# Nanobody mutations against a DUF559 domain-containing protein

Target, a DUF559 domain-containing protein from the Patescibacteria group: MNKKRTLTLKGDPQNLPFKRYLKQNLTYPERLLWNKLRNRQLGYKYRRQHGIGLYILDFYCPELKLSIEIDGVTHETSLQIYNDIRKTSFLEKLGVTVIRFYNSEVVCNLEGIIEKIVEIQNKLKV

Starting nanobody: EVQLVESGGGLVQAGGSLGLSCSASGLIFPIQLSGWYRQAPGKQREFVARINRGGGTVYADTVKGRFTISRDNAKNTVYLQMNSLKPEDTAVYYCSSLDYGNDAYWGQGTLVTVSS

Modelled complex:
């Protein structure tokens, strides 16, 4: 039986290495924060680059419906601002709480970021 | 400075109703999330209800169907309508908020007493 694999049903096999590359190439601030979130170190399970609808969340806690996003220093284009507003609105309609930190905050004040995350986790727990 | 002020607490008979409100002042950023928590004597603070800016709500199982949270974004005020009150609802009720600047706030609390 000669059956060629179709690219439309399971995603493109040629795109799989690219998708792995993206997941493995977190920015330095993303790596710093992930090292503190992983393994339920703050009491909750987080997932990296979690997809919801058309959006990819940097870090997502399903139990709390909490998304943690790491942004650049400022919004540099009108498209970036527009996409951030649409993303936040979409997530809020689904009951997801979105908190955002600048790259510089994560690099320069990681301990303070963790304290804020824990405070927000406590506010969100049921 | 940001302040949350609860009002509407008091004494009410079992089966009765009571409305709480929480006004925020001194805000630097808009409020993303608002909620109510309660603490009965000798117990840990527990979640009651929360509402996000889009109107999505979450309730504790113990209050579902009896309590309703709502918000007025123009007034920076969140409300908790409590119906069919039980003595077990007796507690200090705390308002909480999270703004878009990642800062969280708590009010000083308002006492609700439900007598049998």
């Amino acid at each position: 039986m000669n059956k060629k694999r179709t690219l439309t049903l399971k995603g493109d096999p040629q795109n799989l290495p690219f998708k792995r590359y993206l997941k493995q190439n977190l920015t330095y601030p993303e790596r710093l924060l992930w090292n503190k979130l992983r393994n339920r170190q703050l009491g909750y399970k987080y997932r990296r680059q979690h997809g919801i609808g058309l959006y990819i969340l940097d870090f997502y806690c399903p139990e709390l419906k909490l998304s943690i996003e790491i942004d650049g220093v400022t919004h540099e284009t009108s498209l970036q601002i527009y996409n951030d507003i649409r993303k936040t609105s979409f997530l809020e309609k689904l009951g997801v709480t979105v908190i955002r930190f600048y790259n510089s905050e994560v690099v320069c004040n990681l301990e303070g970021i963790i304290e804020k995350i824990v405070e927000i986790q406590n506010k969100l727990k049921v | 400075e940001v302040q949350l002020v609860e009002s509407g607490g008091g004494l009410v008979q079992a089966g009765g109703s009571l409305g709480l409100s929480c006004s925020a002042s001194g805000l630097i950023f808009p409020i993303q999330l608002s909620g109510w928590y309660r603490q009965a004597p000798g117990k840990q603070r527990e979640f009651v209800a929360r509402i996000n800016r889009g109107g999505g709500t979450v309730y504790a199982d113990t209050v579902k169907g009896r309590f309703t949270i709502s918000r007025d974004n123009a007034k920076n005020t969140v409300y908790l309508q409590m119906n069919s009150l039980k003595p077990e609802d007796t507690a200090v009720y705390y308002c909480s908020s999270l703004d878009y600047g990642n800062d969280a706030y708590w009010g000083q609390g308002t006492l609700v007493t439900v007598s049998s």

The site spans the target's Thr88–Lys93 helical segment, its Thr97–Phe101 strand, and its last helix and tail, Lys116–Val126. Numbering runs sequentially along each chain, without an antibody scheme. All structures and binding effects are computed, not measured, and may be mistaken.

Each candidate mutates the template, the best nanobody so far, and is compared with it.

## R50V

Problem: Does R50V, in CDR2, reduce binding to the target?

Solution: Yes, predicted binding falls. The binder's Arg50 lies against target Leu124 and hydrogen-bonds to its backbone. Valine is short and has no side-chain donor, which may explain why this candidate cannot be placed confidently.

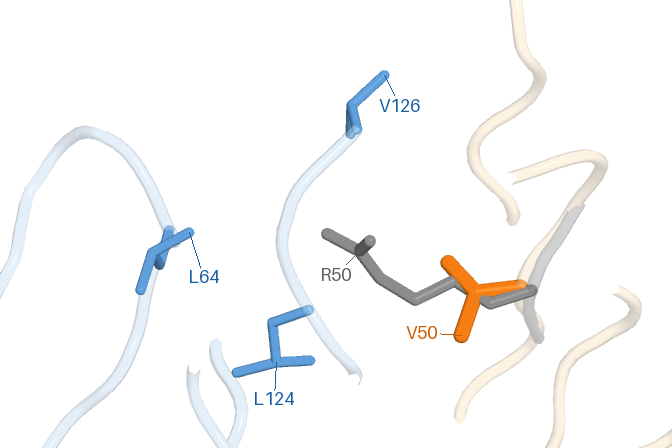
R50V overlaid on the template pose near target Leu64, Leu124 and Val126, with the old side chain gray, the new orange and target residues blue. Each close-up shows one of several predicted models, with close polar atoms joined by dashes; the text goes by what most predictions agree on, which may be fewer bonds.

## S97P

Problem: What is the verdict on S97P, in CDR3?

Solution: Detrimental, as modelled. The binder's Ser97 only grazes target Lys123, yet the candidate has no reliable pose. Proline restricts the backbone and may distort the base of the loop.

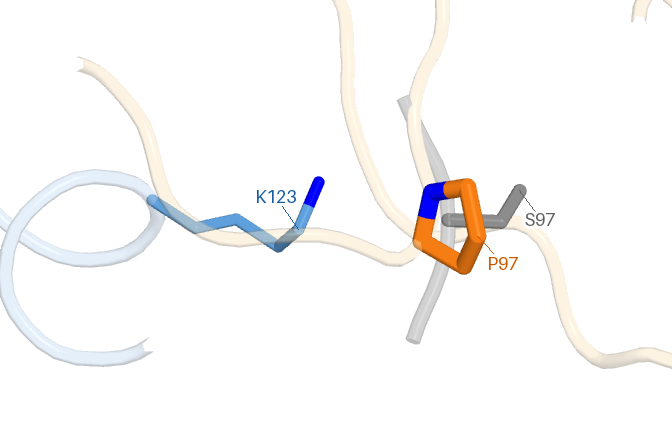
S97P overlaid on the template pose near target Lys123.

## R50W + N102S

Problem: Which binds more strongly, R50W + N102S or the template?

Solution: The template is predicted to. Besides Arg50, this candidate replaces CDR3's Asn102, which hydrogen-bonds to the target's Arg100 backbone and rests against its Phe101. No dependable pose emerges, and either mutation could be responsible.

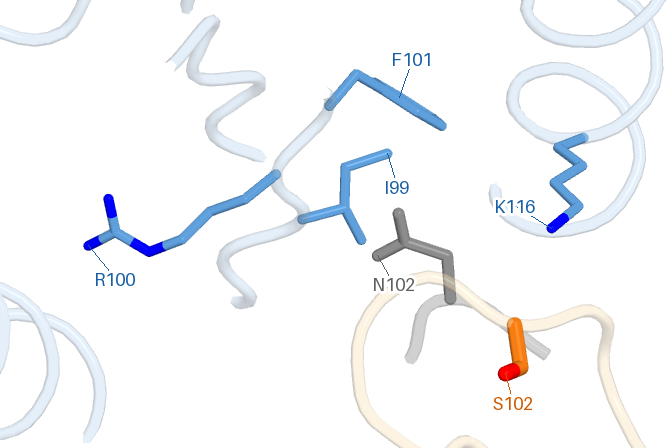
N102S overlaid on the template pose near target Arg100, Phe101 and Lys116.

## R50W + N52G

Problem: Would you expect R50W + N52G to help the binder engage?

Solution: No, the pair should hinder engagement. Binder Arg50 and Asn52 hydrogen-bond to the backbone of target Leu124 and Glu92, respectively. Tryptophan changes the first donor's shape and glycine removes the second. The pose becomes uncertain, and the two effects cannot be separated.

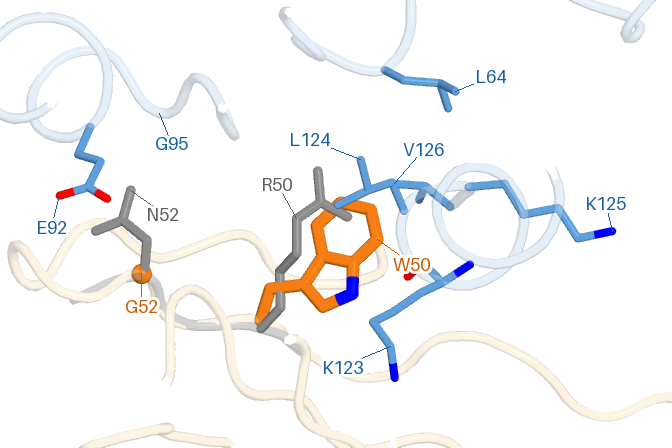
R50W + N52G overlaid on the template pose near target Glu92 and Leu124.

## G54Y

Problem: Does G54Y, in CDR2, reduce binding?

Solution: No, it increases predicted binding. Glycine makes no lasting contact, whereas tyrosine hydrogen-bonds to target Ser89 and lies against Glu92 and Lys93. Its ring plausibly covers the carbon stems of these charged side chains. The binder's Tyr100 also gains packing against Glu92. G54Y enters the template.

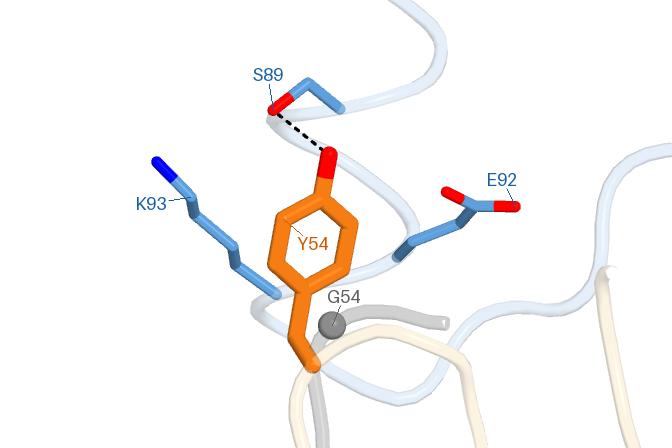
G54Y beside target Ser89, Glu92 and Lys93.

## S96E

Problem: What is the verdict on S96E, in CDR3?

Solution: Strongly detrimental in the prediction. The binder's Ser96 just brushes target Lys123 in this template. Glutamate could in principle pair with that lysine, but no convincing pose results. There may be too little room for a longer, charged side chain.

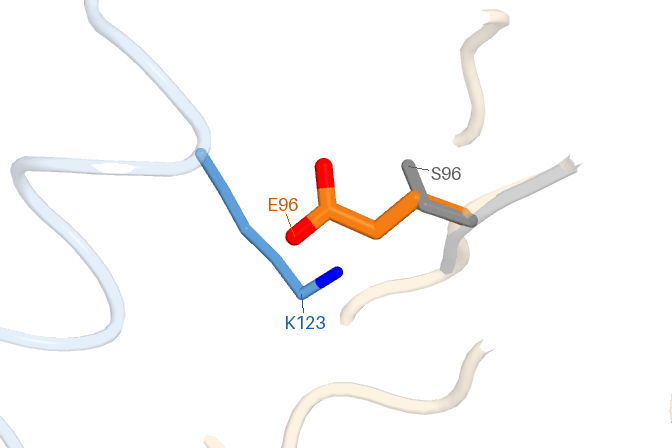
S96E overlaid on the template pose near target Lys123.

## N102D

Problem: Which binds more strongly, N102D or the template?

Solution: The template, by a wide predicted margin. The binder's Asn102 hydrogen-bonds to the target's Arg100 backbone. Aspartate is similar in size but charged, and cannot donate a hydrogen bond. The pose becomes unreliable, suggesting that the neutral amide matters.

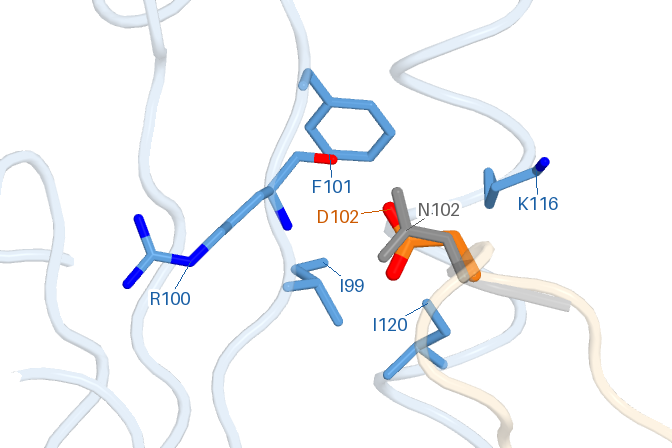
N102D overlaid on the template pose near target Arg100, Phe101 and Lys116.

## Y100F

Problem: Would you expect Y100F, in CDR3, to help engagement?

Solution: No, it should hinder it severely. The binder's Tyr100 both hydrogen-bonds to and leans on target Glu92. Phenylalanine lacks only the hydroxyl, yet yields no trustworthy pose, so that hydrogen bond is probably an anchor.

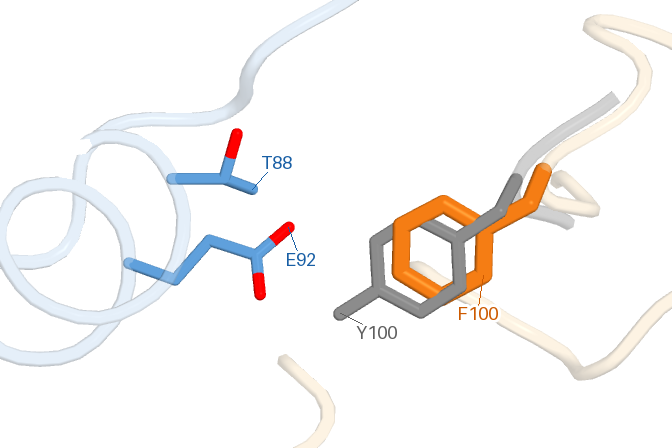
Y100F beside target Thr88 and Glu92.

## S34T

Problem: Does S34T, in CDR1, reduce binding?

Solution: No, computed binding improves. Neither serine nor threonine touches the target consistently. Elsewhere, binder Leu33 gains packing against target Thr97, while binder Tyr37 loses its packing against target Lys123. The effect seems indirect, and the contacts do not fully explain it. S34T is carried forward.

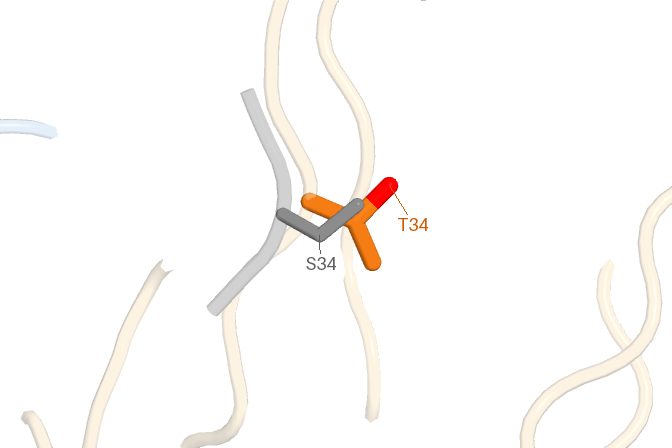
S34T, with no target residue close enough to draw.

## F29S + D103N

Problem: What is the verdict on F29S + D103N?

Solution: Beneficial, according to the model. Position 29, in CDR1, has no persistent contact before or after. In CDR3, Asp103's salt bridge with target Lys116 gives way to a glancing touch from asparagine, while binder Asn102 gains a backbone hydrogen bond to that lysine. The salt bridge appears dispensable, though neither mutation can be credited alone. Both join the template.

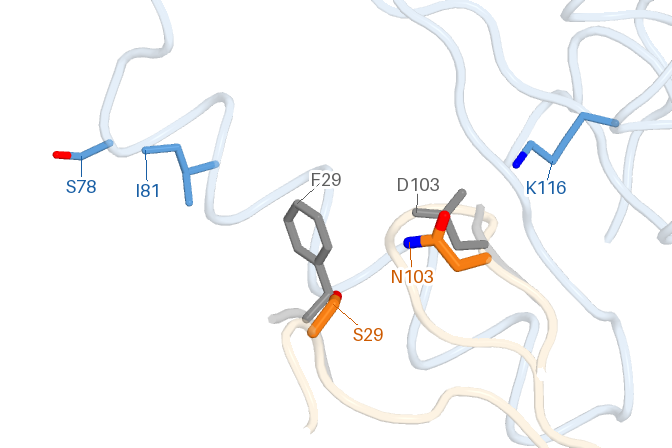
F29S + D103N with target Ser78, Ile81 and Lys116.

## R50Y

Problem: Which binds more strongly, R50Y or the template?

Solution: The template is predicted to be far stronger, and the candidate's placement is uncertain. Tyrosine offers bulk and a donor, but its rigid ring may not reproduce arginine's packing and backbone hydrogen bond at target Leu124. With valine also disfavored, long, flexible reach or positive charge seems important.

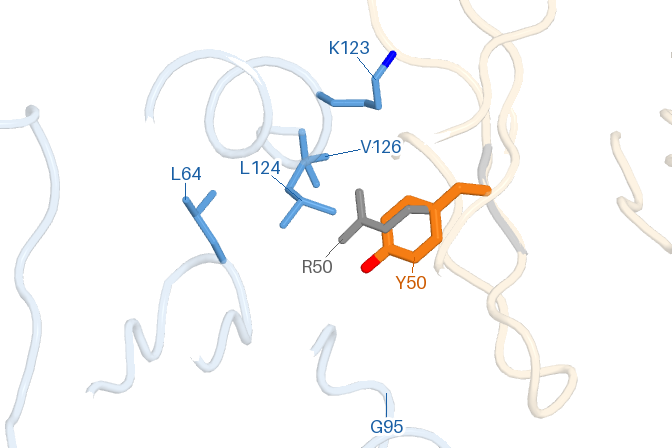
R50Y overlaid on the template pose near target Lys123, Leu124 and Val126.

## Y54N + N102E

Problem: Would you expect Y54N + N102E to help engagement?

Solution: No, the pair should hinder it greatly. One mutation removes the ring covering target Ser89, Glu92 and Lys93. The other puts an acid in place of Asn102, which contacts target Arg100, Phe101 and Lys116. No credible pose remains, and each mutation's share is unknown.

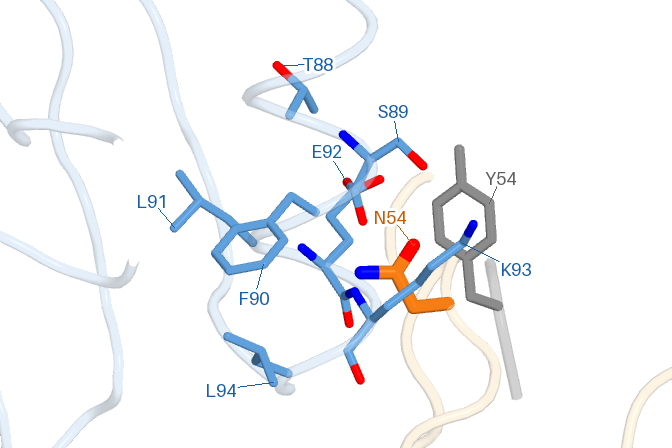
Y54N overlaid on the template pose near target Ser89, Glu92 and Lys93.

## S97W

Problem: Does S97W reduce binding?

Solution: Yes, modelled binding weakens. Tryptophan, like serine, scarcely reaches target Lys123, and binder Leu33 loses its packing against target Thr97. Together with the proline result, this suggests that position 97 mainly supports the binder's own shape.

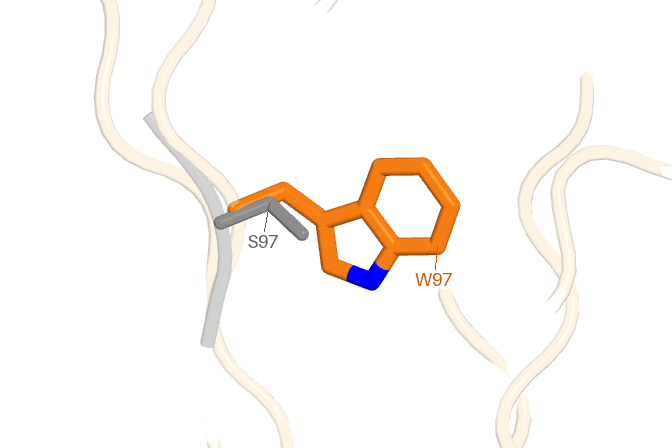
S97W, with no target residue close enough to draw.

## S96K

Problem: What is the verdict on S96K?

Solution: Highly detrimental, as computed. The binder's Ser96 hydrogen-bonds to target Lys123 in this template, and the lysine candidate finds no reliable pose. Charge repulsion is possible, but glutamate also fares badly, so crowding or burial of a charge better fits both results.

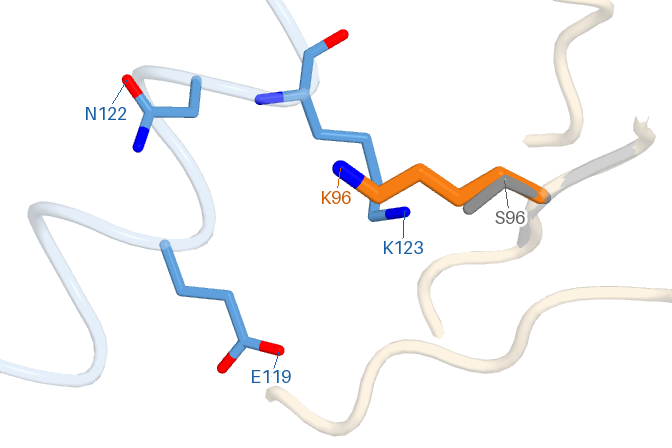
S96K overlaid on the template pose near target Glu119, Asn122 and Lys123.

## R50E + N102E

Problem: Which binds more strongly, R50E + N102E or the template?

Solution: The template, by a large predicted margin. Binder Arg50 and Asn102 hydrogen-bond to the backbone of target Leu124 and Arg100. Glutamate cannot donate to a backbone carbonyl, a plausible reason for the unresolved pose, although this pair isolates neither position.

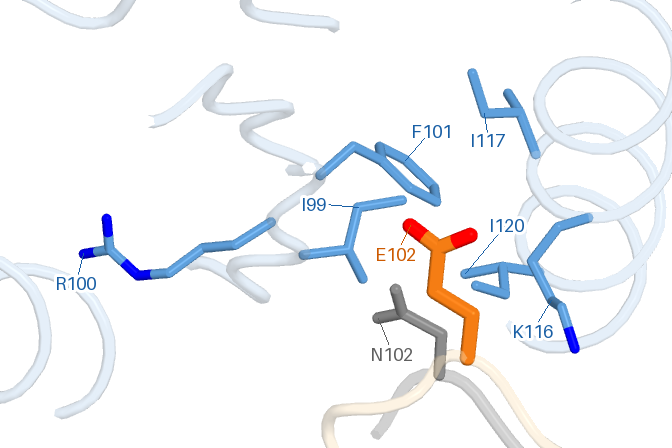
N102E overlaid on the template pose near target Arg100, Phe101 and Lys116.

## A104V

Problem: Would you expect A104V, in CDR3, to help engagement?

Solution: Yes, it should help. Valine keeps alanine's packing against target Glu119 and Lys123, and its extra carbons probably fit more snugly. Binder Ser96 also gains a backbone hydrogen bond to Lys123, and binder Leu98 now rests against that lysine. A104V enters the template.

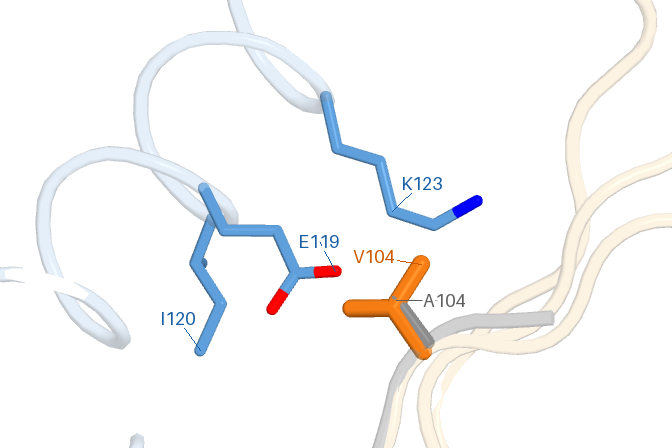
A104V beside target Glu119, Ile120 and Lys123.

## L98F

Problem: Does L98F, in CDR3, reduce binding?

Solution: Yes, predicted binding drops sharply. Phenylalanine retains leucine's contacts with target Ile120 and Lys123 and adds Thr97, so lost contacts do not explain the result. The larger, flat ring may fit poorly between strand and helix.

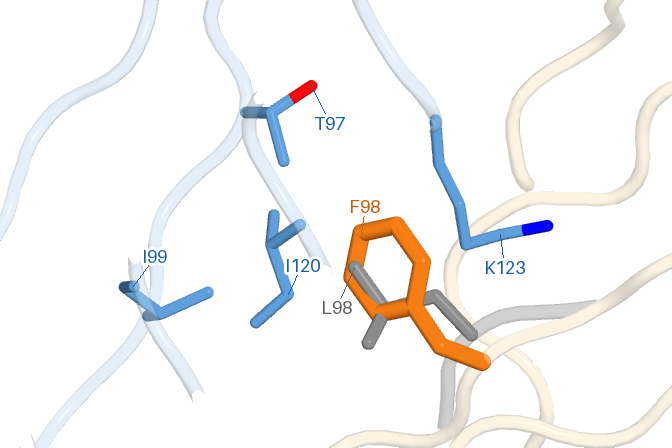
L98F beside target Thr97, Ile99, Ile120 and Lys123.

## Y54D

Problem: What is the verdict on Y54D?

Solution: Detrimental in the model. Aspartate still touches target Lys93 but loses tyrosine's hydrogen bond to Ser89 and its packing on Ser89 and Glu92. A negative charge near the lysine apparently cannot replace the ring's coverage.

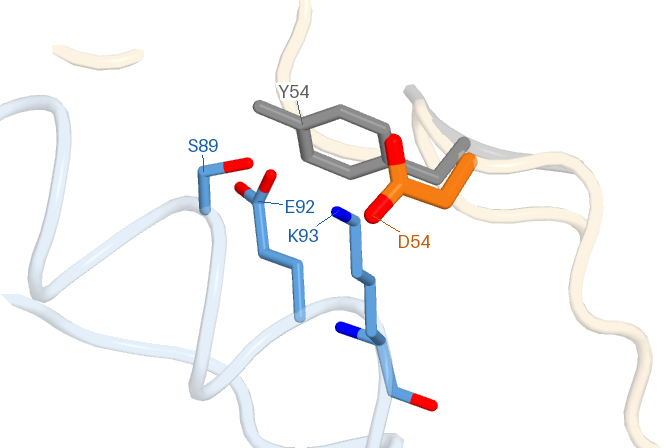
Y54D beside target Ser89, Glu92 and Lys93.

## What this target wants from a binder

The best design carries F29S + S34T + G54Y + D103N + A104V. It is predicted to bind far better than the starting nanobody, with a confidently modelled interface.

Final sequence: EVQLVESGGGLVQAGGSLGLSCSASGLISPIQLTGWYRQAPGKQREFVARINRYGGTVYADTVKGRFTISRDNAKNTVYLQMNSLKPEDTAVYYCSSLDYGNNVYWGQGTLVTVSS

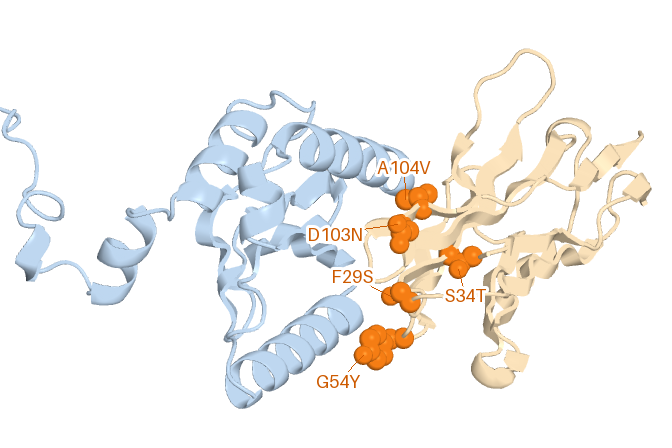
The final complex, with the target pale blue, the binder pale orange and side chains that differ from the start as orange spheres.

The predictions favor side chains that hydrogen-bond to the target's backbone: binder Arg50 to Leu124 and Asn102 to Arg100. Binder Gln32 and Tyr37 do likewise with Val98 and Lys123, as does Asn52 with Glu92, though none of these three is tested alone.

At the target's Ser89–Lys93 patch, the predictions favor tyrosines at binder positions 54 and 100, offering both a ring and a hydroxyl. Along its last helix, they favor moderately sized aliphatic side chains, binder Leu98 and Val104, with a small polar Ser96 beside target Lys123. They also favor Thr34 and the Ser29 and Asn103 pair, for less clear reasons.

The mutations to avoid, on these predictions, are replacements of Arg50, acids at 54 or 102, long charged side chains at 96, proline or tryptophan at 97, and phenylalanine at 98 or 100. Although the site is rich in lysine, shape and well-placed hydrogen bonds appear to matter more than added negative charge.